Scientist: The target is the CRISPR type III-B/RAMP module-associated protein Cmr5: MEPYNLIKESIELYDRIYRSIISKLQDEKKVSNLESSLRARSREMPSLIQEIGLIGALSYCFSKGSEYEEIIKIIEGESNKDKIKEYAKKTDAGYSIYLYILLNAINHTKLLQVEINKPYEAIKQLSINLNKTRIIERMIFPYLLQIKRLCEASLRSGEEV

The starting binder is a nanobody, numbered sequentially along its chain: QVQLVESGGGLVQAGGSLRLSCAASGRPPRPLVYGWFRQAPGKEREFVAAIDVILGETYYADSVKGRFTISRDNAKNTVYLQMNSLKPEDTAVYYCAAAYRLLISTDEEDYDYWGQGTQVTVSS

The predicted pose of the binder on its target:
Amino acid sequence: MEPYNLIKESIELYDRIYRSIISKLQDEKKVSNLESSLRARSREMPSLIQEIGLIGALSYCFSKGSEYEEIIKIIEGESNKDKIKEYAKKTDAGYSIYLYILLNAINHTKLLQVEINKPYEAIKQLSINLNKTRIIERMIFPYLLQIKRLCEASLRSGEEV
Amino acid sequence: QVQLVESGGGLVQAGGSLRLSCAASGRPPRPLVYGWFRQAPGKEREFVAAIDVILGETYYADSVKGRFTISRDNAKNTVYLQMNSLKPEDTAVYYCAAAYRLLISTDEEDYDYWGQGTQVTVSS
Repeated sequence: MEPYNLIKESIELYDRIYRSIISKLQDEKKVSNLESSLRARSREMPSLIQEIGLIGALSYCFSKGSEYEEIIKIIEGESNKDKIKEYAKKTDAGYSIYLYILLNAINHTKLLQVEINKPYEAIKQLSINLNKTRIIERMIFPYLLQIKRLCEASLRSGEEV
Repeated sequence: QVQLVESGGGLVQAGGSLRLSCAASGRPPRPLVYGWFRQAPGKEREFVAAIDVILGETYYADSVKGRFTISRDNAKNTVYLQMNSLKPEDTAVYYCAAAYRLLISTDEEDYDYWGQGTQVTVSS
């Protein structure tokens, strides 16, 4: 798998997230919990994957986040602005968005295909394919670093409210 | 809430140059793509050039490639359009536009905010 293709995929994924979620928060007078949470996850998760592995990181995001199916609806344009703003107040919003990022990153490697809406099944697939899982971990590292750079450049830090 | 203010328009002879400026103001999150469109009398508004403020990618309409250069000053939140080798066909009102997206689009429907426009007139 070419590293350039993965970087392109990460940029396109972030564009989708930005257009579907972040753009809808522009009217807020203060930094939303969603922006802060996603920014924080983007900084911590590459290191966490190195410490506890991809399966551990997925499990962590799955357990810490809530209403993951709602984030899928939001990203796919099936939720209205009021629901997006309500979701953005959640302190755990970034975990669900990062779970979405991780599942897409796995699929973009083309080494394993997981269903984005079935995170538990994805964790199971990785658990029984440990050799591929280790390769995927290495392959997605540049992908996740690009996501981190984009989050750092585009999301509010709490100082700009 | 984002406000875009164009400046630098005017009358210039064919072959001459102008530099348009677009100053952006407004609360974060700020748009990440800025573009220039133009509209000649009796014609539809058309894409000219765009830049993203994160990756620095640029894109130009074929009619202006090699003559126009889009650039930005992040510190001033200002986007510039350097227009060289101007032709009478470049006569139009030039609009600055901004979009809440990362990837550049040439479709005006993808732009969320628009300036009031500045007139550029190129005489023969």

All structures and binding effects here are computed predictions, not measurements.

The first round is L102F. In the binder's CDR3 loop, L102 rests against target I11, D15 and L150, and its backbone hydrogen-bonds to D15. What is the predicted consequence for binding?

Colleague: Binding is predicted to become much weaker, and the binder has no reliable placement. That leaves no new contacts to inspect, but a rigid aromatic ring may fit poorly against these target helices.

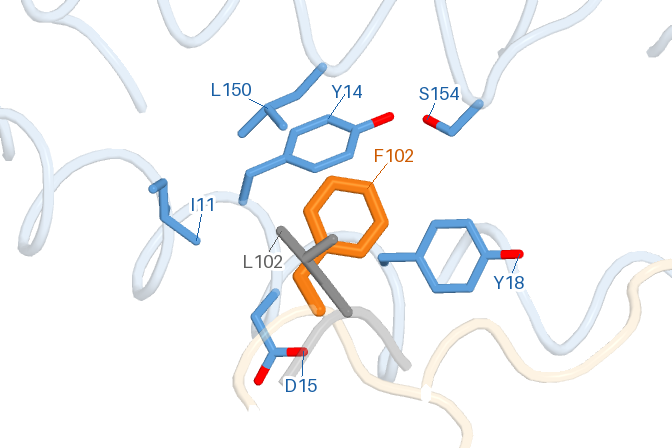
L102F, with the old side chain gray, the new one orange, and target residues including I11, D15 and L150 blue. Here and below, any dashes link polar atoms that lie close in one sampled model; a bond that most other predictions lack is treated as absent in the text.

Scientist: Next comes R30Y/L32I/R101I. In CDR1, R30 makes a backbone hydrogen bond to target Y18, while L32 touches Y18 and S154. In CDR3, R101 lies against target R19. Does this strengthen predicted binding?

Colleague: No, predicted binding gets far weaker, with no dependable pose. Removing the positive charge beside R19 might look helpful, but any of the three edits could be responsible.

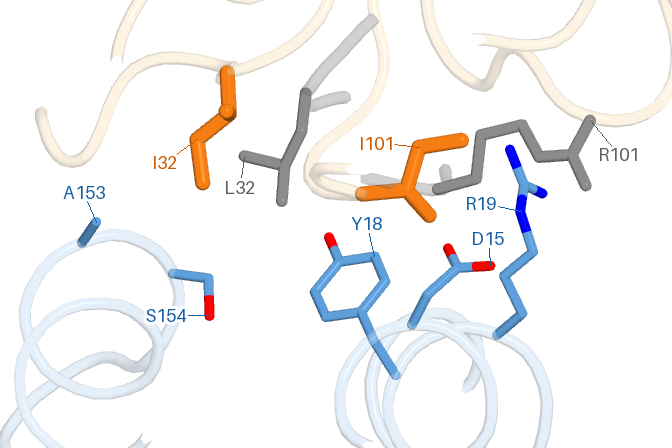
R101I and L32I, with target Y18, R19 and S154.

Scientist: Is R27E/I54Y/R101W likely to strengthen binding? Binder R27 touches target K29, I54 in CDR2 touches target A153, and R101 meets target R19.

Colleague: No, it is expected to weaken binding greatly, and the complex is uncertain. A charge reversal arrives with two bulky rings, so their effects cannot be separated.

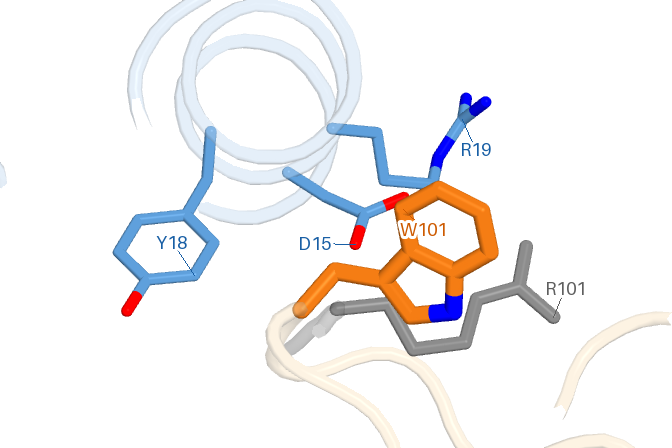
R101W laid onto the earlier design's pose, with target D15, Y18 and R19.

Scientist: Take L32D/I54H/L103I. Binder L32 and I54 cover target Y18, S154 and A153, while L103 touches target E12 and D15, its backbone bonding to D15. Does the modelled binder bind more or less avidly?

Colleague: Much less avidly, the prediction suggests, with no clear placement. Burying an aspartate beside Y18 could be costly, though the other edits may matter too.

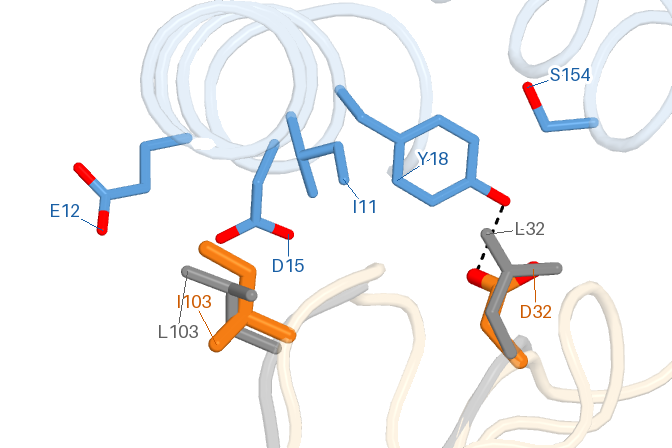
L103I and L32D, with target E12, D15, Y18 and S154.

Scientist: What does R101H alone do to predicted binding? It replaces the arginine lying against target R19.

Colleague: Computed binding becomes far weaker, and no trustworthy pose emerges. So this arginine matters despite the like charge beside it. Perhaps its long side chain packs against R19 in a way histidine cannot, or its charge suits the nearby target D15.

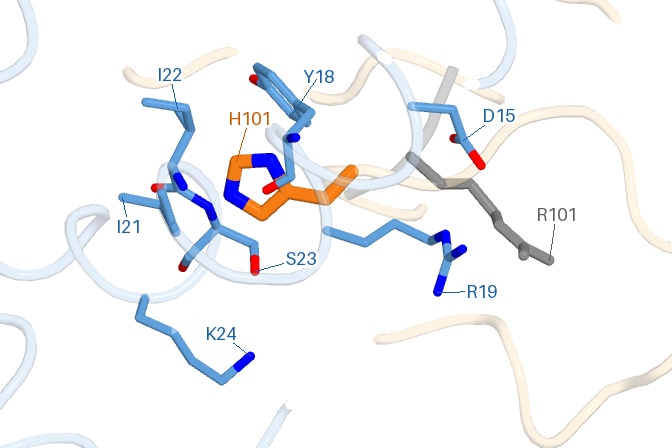
R101H laid onto the earlier design's pose, with target D15, Y18, R19 and I22.

Scientist: Binder Y100, in CDR3, leans on target S23 and Q26 and hydrogen-bonds to Q26. Does Y100G strengthen predicted binding?

Colleague: Yes, predicted binding strengthens, making this the best design so far, and G100 is carried forward. Glycine only grazes target Y18, R19 and S23. Binder P28 loses its backbone bond to target R156, binder R30 comes near that arginine, and binder L32 leaves target S154. These contacts don't explain the gain, though removing the ring may let the loops settle differently.

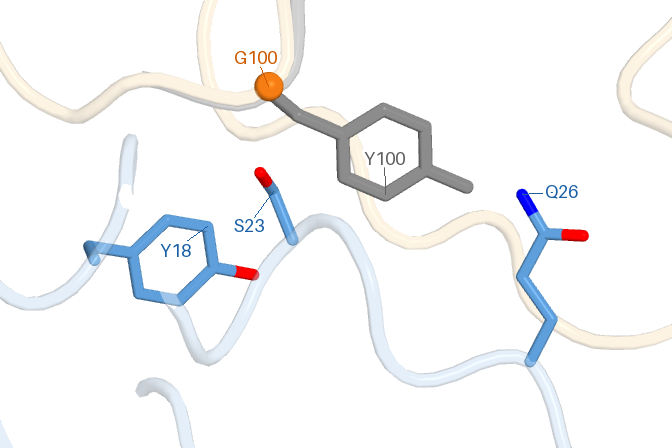
Y100G, with target Y18, S23 and Q26.

Scientist: On that background comes R30N/G100D/L102P. Binder R30 bonds to target Y18 and touches R156, G100 makes only glancing contact, and L102 meets target I11, D15 and L150. Is stronger binding likely?

Colleague: No, much weaker binding is predicted, without a credible pose. Proline lacks the backbone NH that probably bonds to D15, which makes it a suspect, but it isn't tested alone.

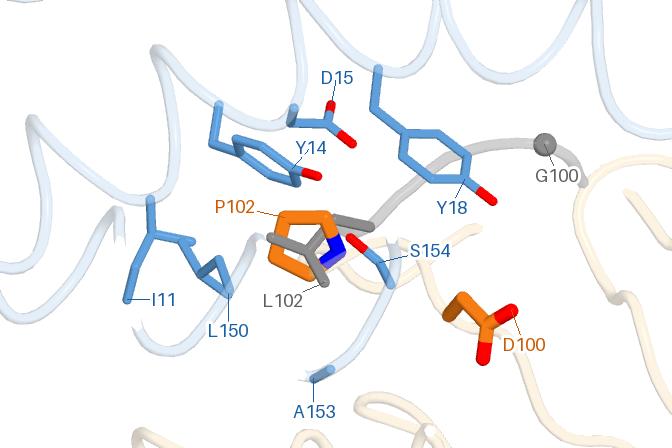
L102P and G100D, with target I11, D15, Y18 and L150.

Scientist: Binder G56 and E57, in CDR2, have no consistent target contact, and G100 just brushes the surface. After G56R/E57T/G100Y, is modelled binding more or less avid?

Colleague: Apparently neither; predicted binding looks about unchanged, and the edits are not kept. R56 and T57 find no lasting partner, while the restored tyrosine lies against target S23 and Q26. Glycine is therefore not essential at 100, and the CDR2 edits may offset its loss.

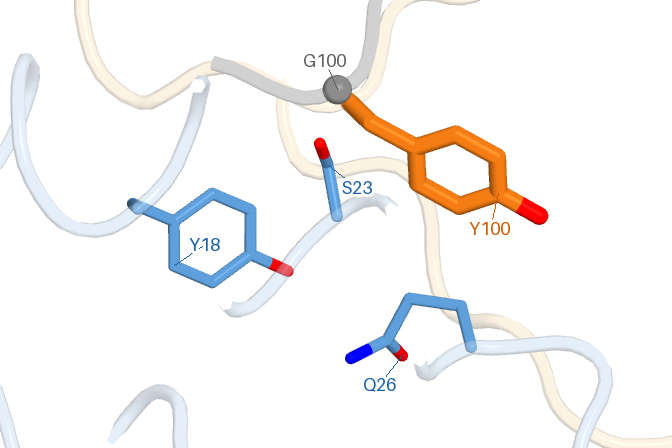
G100Y, with target Y18, S23 and Q26.

Scientist: What is the expected effect of G100A/L103F? Binder G100 skims target Y18, R19 and S23, and L103 sits against target E12 and D15.

Colleague: Binding is expected to become far weaker, and the binder's position is unresolved. Phenylalanine may crowd the helix around D15, or alanine may restrict the loop.

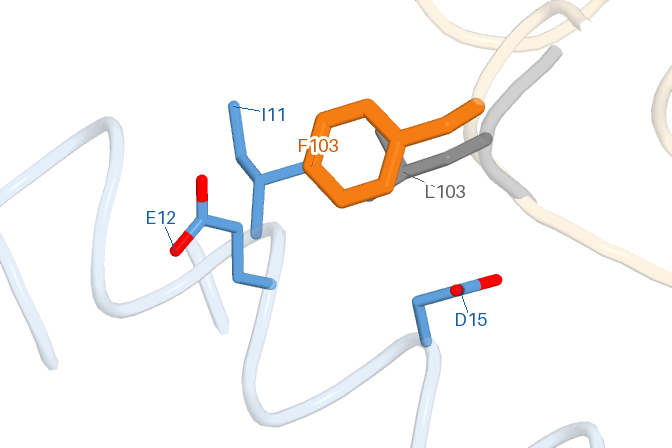
L103F, with target I11, E12 and D15.

Scientist: In the best design so far, binder L32 rests on target Y18. Does L32N strengthen computed binding?

Colleague: No, computed binding gets weaker. N32 hydrogen-bonds to Y18 and binder L102 gains contact with target Y14, but binder R30 loses its backbone bond to Y18 and its proximity to target R156. A polar contact seems a poor substitute for leucine's packing against the ring.

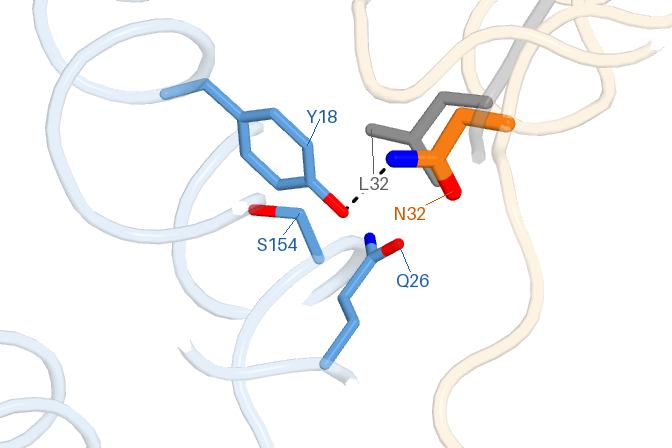
L32N, with target Y18, Q26 and S154.

Scientist: Is R27K/G100S/L102Y likely to strengthen binding? Binder R27 now just brushes target E28 and R156, G100 makes little contact, and L102 sits against target I11, D15 and L150.

Colleague: No, it is predicted to weaken binding sharply, leaving no convincing pose. As with L102F, a ring at 102 may be too bulky, although here the other edits cloud the cause.

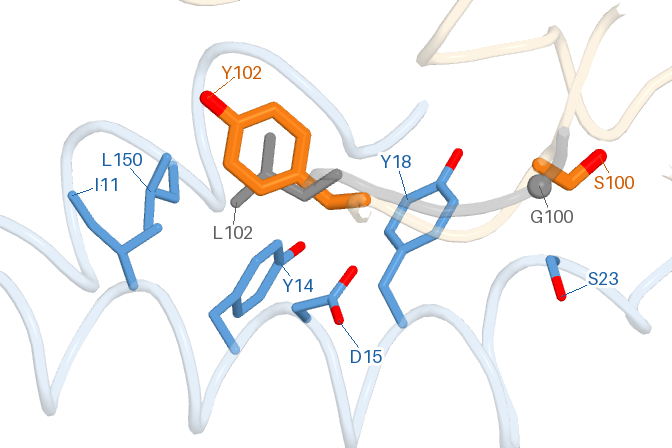
L102Y and G100S laid onto the earlier design's pose, with target I11, D15, Y18, S23 and L150.

Scientist: Binder E57 has no regular partner, and R101 lies along target R19. After E57T/R101S, is predicted binding more or less avid?

Colleague: Far less avid in the prediction, with no settled placement. E57T was tolerated in an earlier combination, whereas R101H alone was damaging, so losing the arginine is the likelier cause.

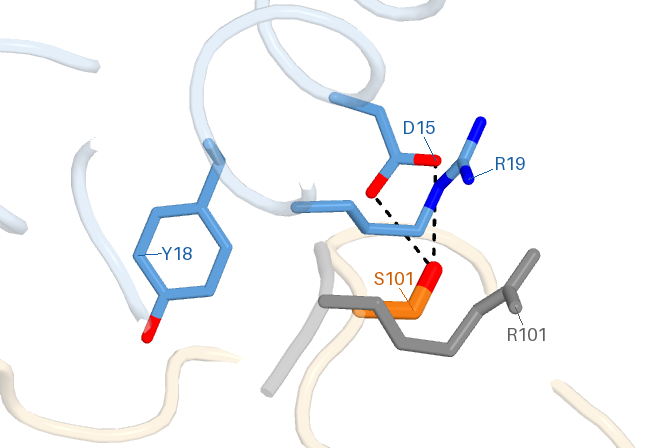
R101S, with target D15, Y18 and R19.

Scientist: What does R27Q/L32V do to modelled binding? Binder R27 grazes target E28 and R156, and L32 presses on target Y18.

Colleague: Modelled binding becomes weaker. Q27 has no persistent contact, and V32 hardly reaches Y18. Binder R30 again loses its Y18 bond and its proximity to R156, while binder L102 shifts from target L150 to Y14 and Y18. The resemblance to L32N suggests that leucine's reach helps hold CDR1 in place, though R27Q may contribute.

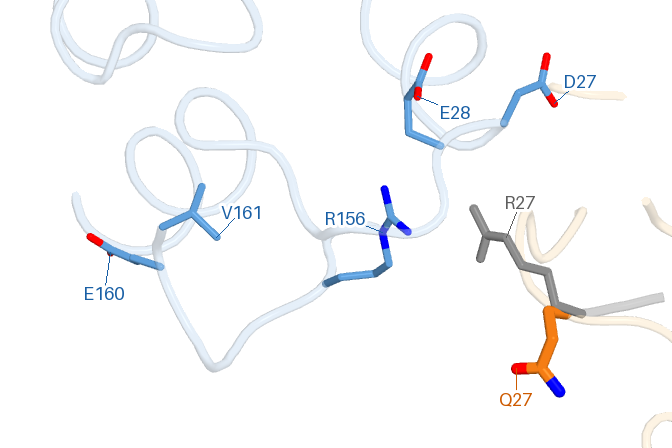
R27Q, with target D27, E28 and R156.

Scientist: Does R30Y/L32I strengthen predicted binding with R101 left intact? Binder R30 bonds to target Y18 and touches R156, while L32 also meets Y18.

Colleague: No, predicted binding gets much weaker. I32 still packs against Y18 and binder P29 gains contact with target R156, but Y30 has no stable partner. That points toward the loss of R30, without clearing L32I.

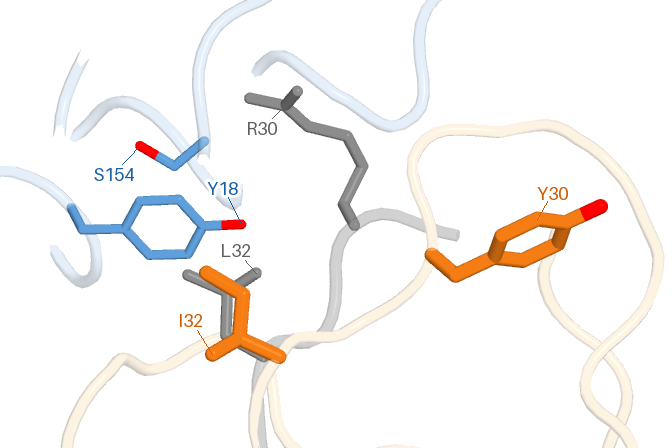
R30Y and L32I, with the old binder laid onto the new pose beside target Y18 and S154.

Scientist: Is P28L/R30T likely to strengthen binding? Binder P28 now has no sustained contact, while R30 engages target Y18 and R156.

Colleague: No, a large weakening is expected. L28 finds no partner, and T30 keeps the backbone bond to Y18. Binder P31 moves onto target Y18 and S154 as binder L32 loses Y18. The backbone bond alone seems insufficient, perhaps because the loop has shifted.

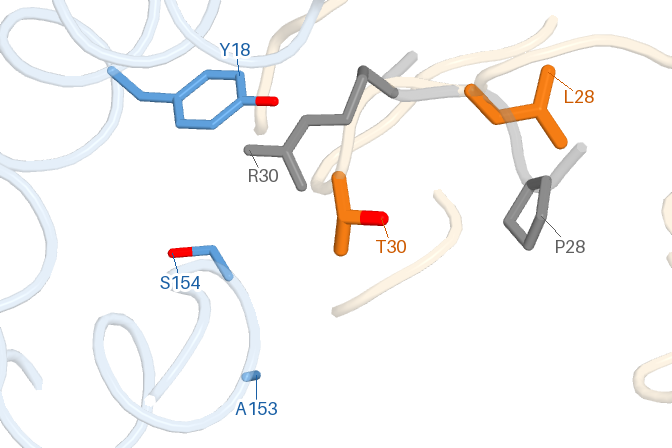
R30T and P28L, with the old binder laid onto the new pose beside target Y18, A153 and S154.

Scientist: Consider R30K/G100Y/L103F. Binder R30 meets target Y18 and R156, G100 touches only lightly, and L103 meets target E12 and D15. Is computed binding more or less avid?

Colleague: Much less avid, by the prediction, and the pose is unreliable. Tyrosine at 100 has been tolerated, while both designs containing L103F fare badly. That casts suspicion on phenylalanine, but lysine may also be a poor replacement for R30.

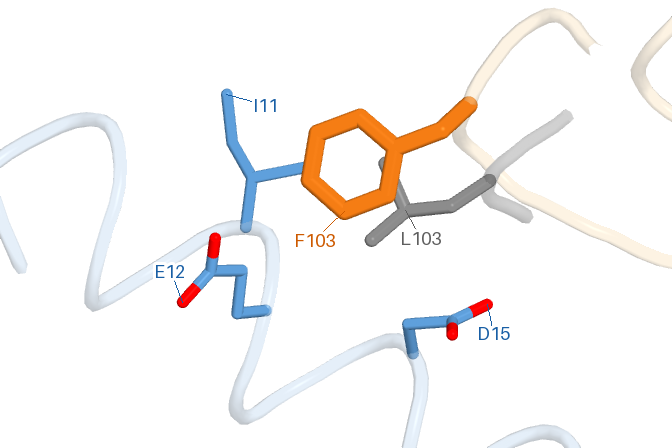
L103F, with target I11, E12 and D15.

Scientist: What consequence is predicted for P28S/P29M/L102I? Neither binder proline holds a consistent contact now, and L102 touches target I11, D15 and L150.

Colleague: Binding is predicted to become stronger, so all three edits join the best design so far. S28 hydrogen-bonds to target D27, and M29 makes a backbone bond to target Y18 and lies against R156. I102 keeps the backbone bond to D15 while packing against target Y14, D15 and Y18. Replacing the prolines may free CDR1 to form new bonds, and isoleucine may suit the helix, but no single edit can take the credit.

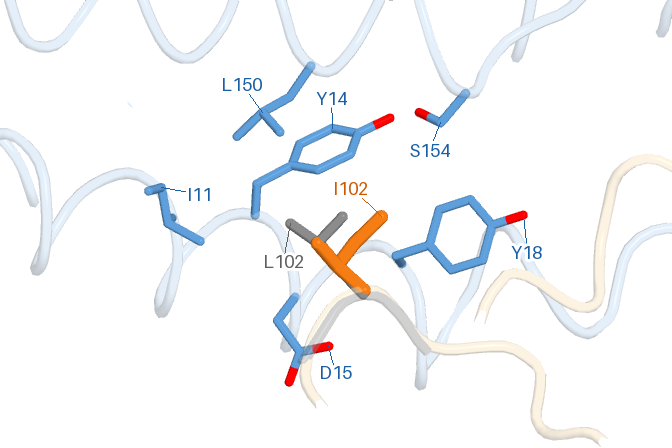
L102I, with target I11, Y14, D15, Y18 and L150.

Scientist: Binder D52 and E57, both in CDR2, make no lasting contact with the target. Does D52S/E57T strengthen predicted binding?

Colleague: Yes, it strengthens predicted binding, and both edits are kept. Neither S52 nor T57 engages the target consistently, so direct contacts don't explain it. Removing two negative charges might ease the approach to target E12 and D15, or change the loop's preferred shape.

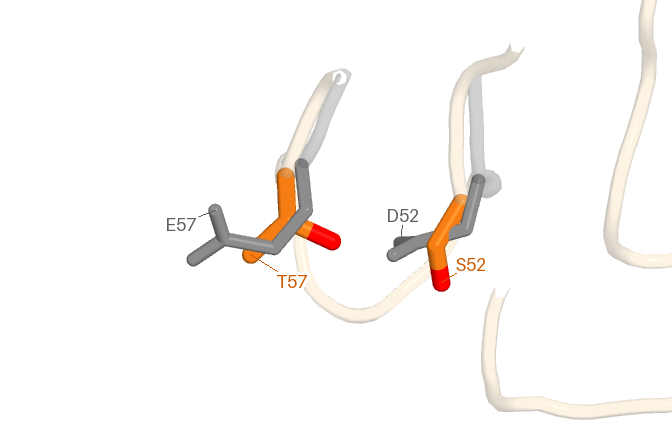
D52S and E57T, with no target residue close enough to be drawn.

Scientist: Which design comes out best overall?

Colleague: The one carrying P28S/P29M/D52S/E57T/Y100G/L102I. It is predicted to bind far better than the start, and its interface is modelled with confidence.

Its sequence is: QVQLVESGGGLVQAGGSLRLSCAASGRSMRPLVYGWFRQAPGKEREFVAAISVILGTTYYADSVKGRFTISRDNAKNTVYLQMNSLKPEDTAVYYCAAAGRILISTDEEDYDYWGQGTQVTVSS

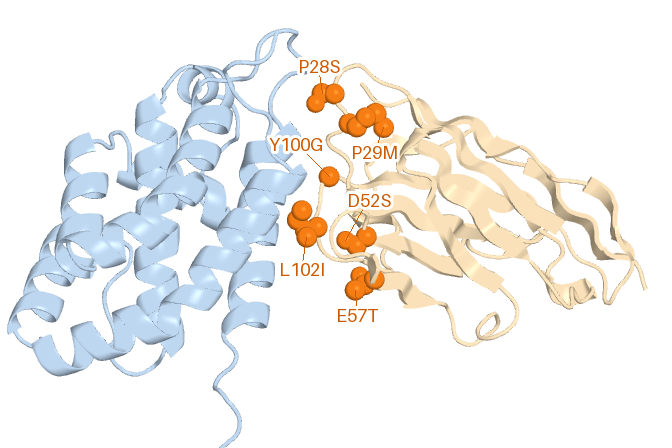
The whole final complex, with the target pale blue, the binder pale orange and side chains that differ from the start as orange spheres.

Scientist: So what does this target want from a binder?

Colleague: The predictions favor a CDR3 lying along the target helix from I11 to R19. Binder I102 and L103 both make backbone bonds to target D15 and supply medium-sized aliphatic side chains around it, while R101 lies against target R19. Every design replacing that arginine fares much worse, so neighboring like charges are not reason enough to remove it.

In CDR1, they favor leucine at 32, against target Y18 and S154, and arginine at 30. In the final model, R30 bonds through its backbone to Y18, touches target S23 and L25, and forms a salt bridge with target E35. Binder R27 and S28 meet target D27. In CDR2, hydrophobic I54 covers target L150 and A153, and L55 covers target I11.

The predicted gains come with glycine at 100, with serine and methionine at 28 and 29 alongside isoleucine at 102, and with small neutral residues at 52 and 57 together. The predictions argue against aromatic rings at 102 and polar or shorter residues at 32. Proline at 102 and replacements at 30 or 103 also look unfavorable, though that evidence comes only from combined edits.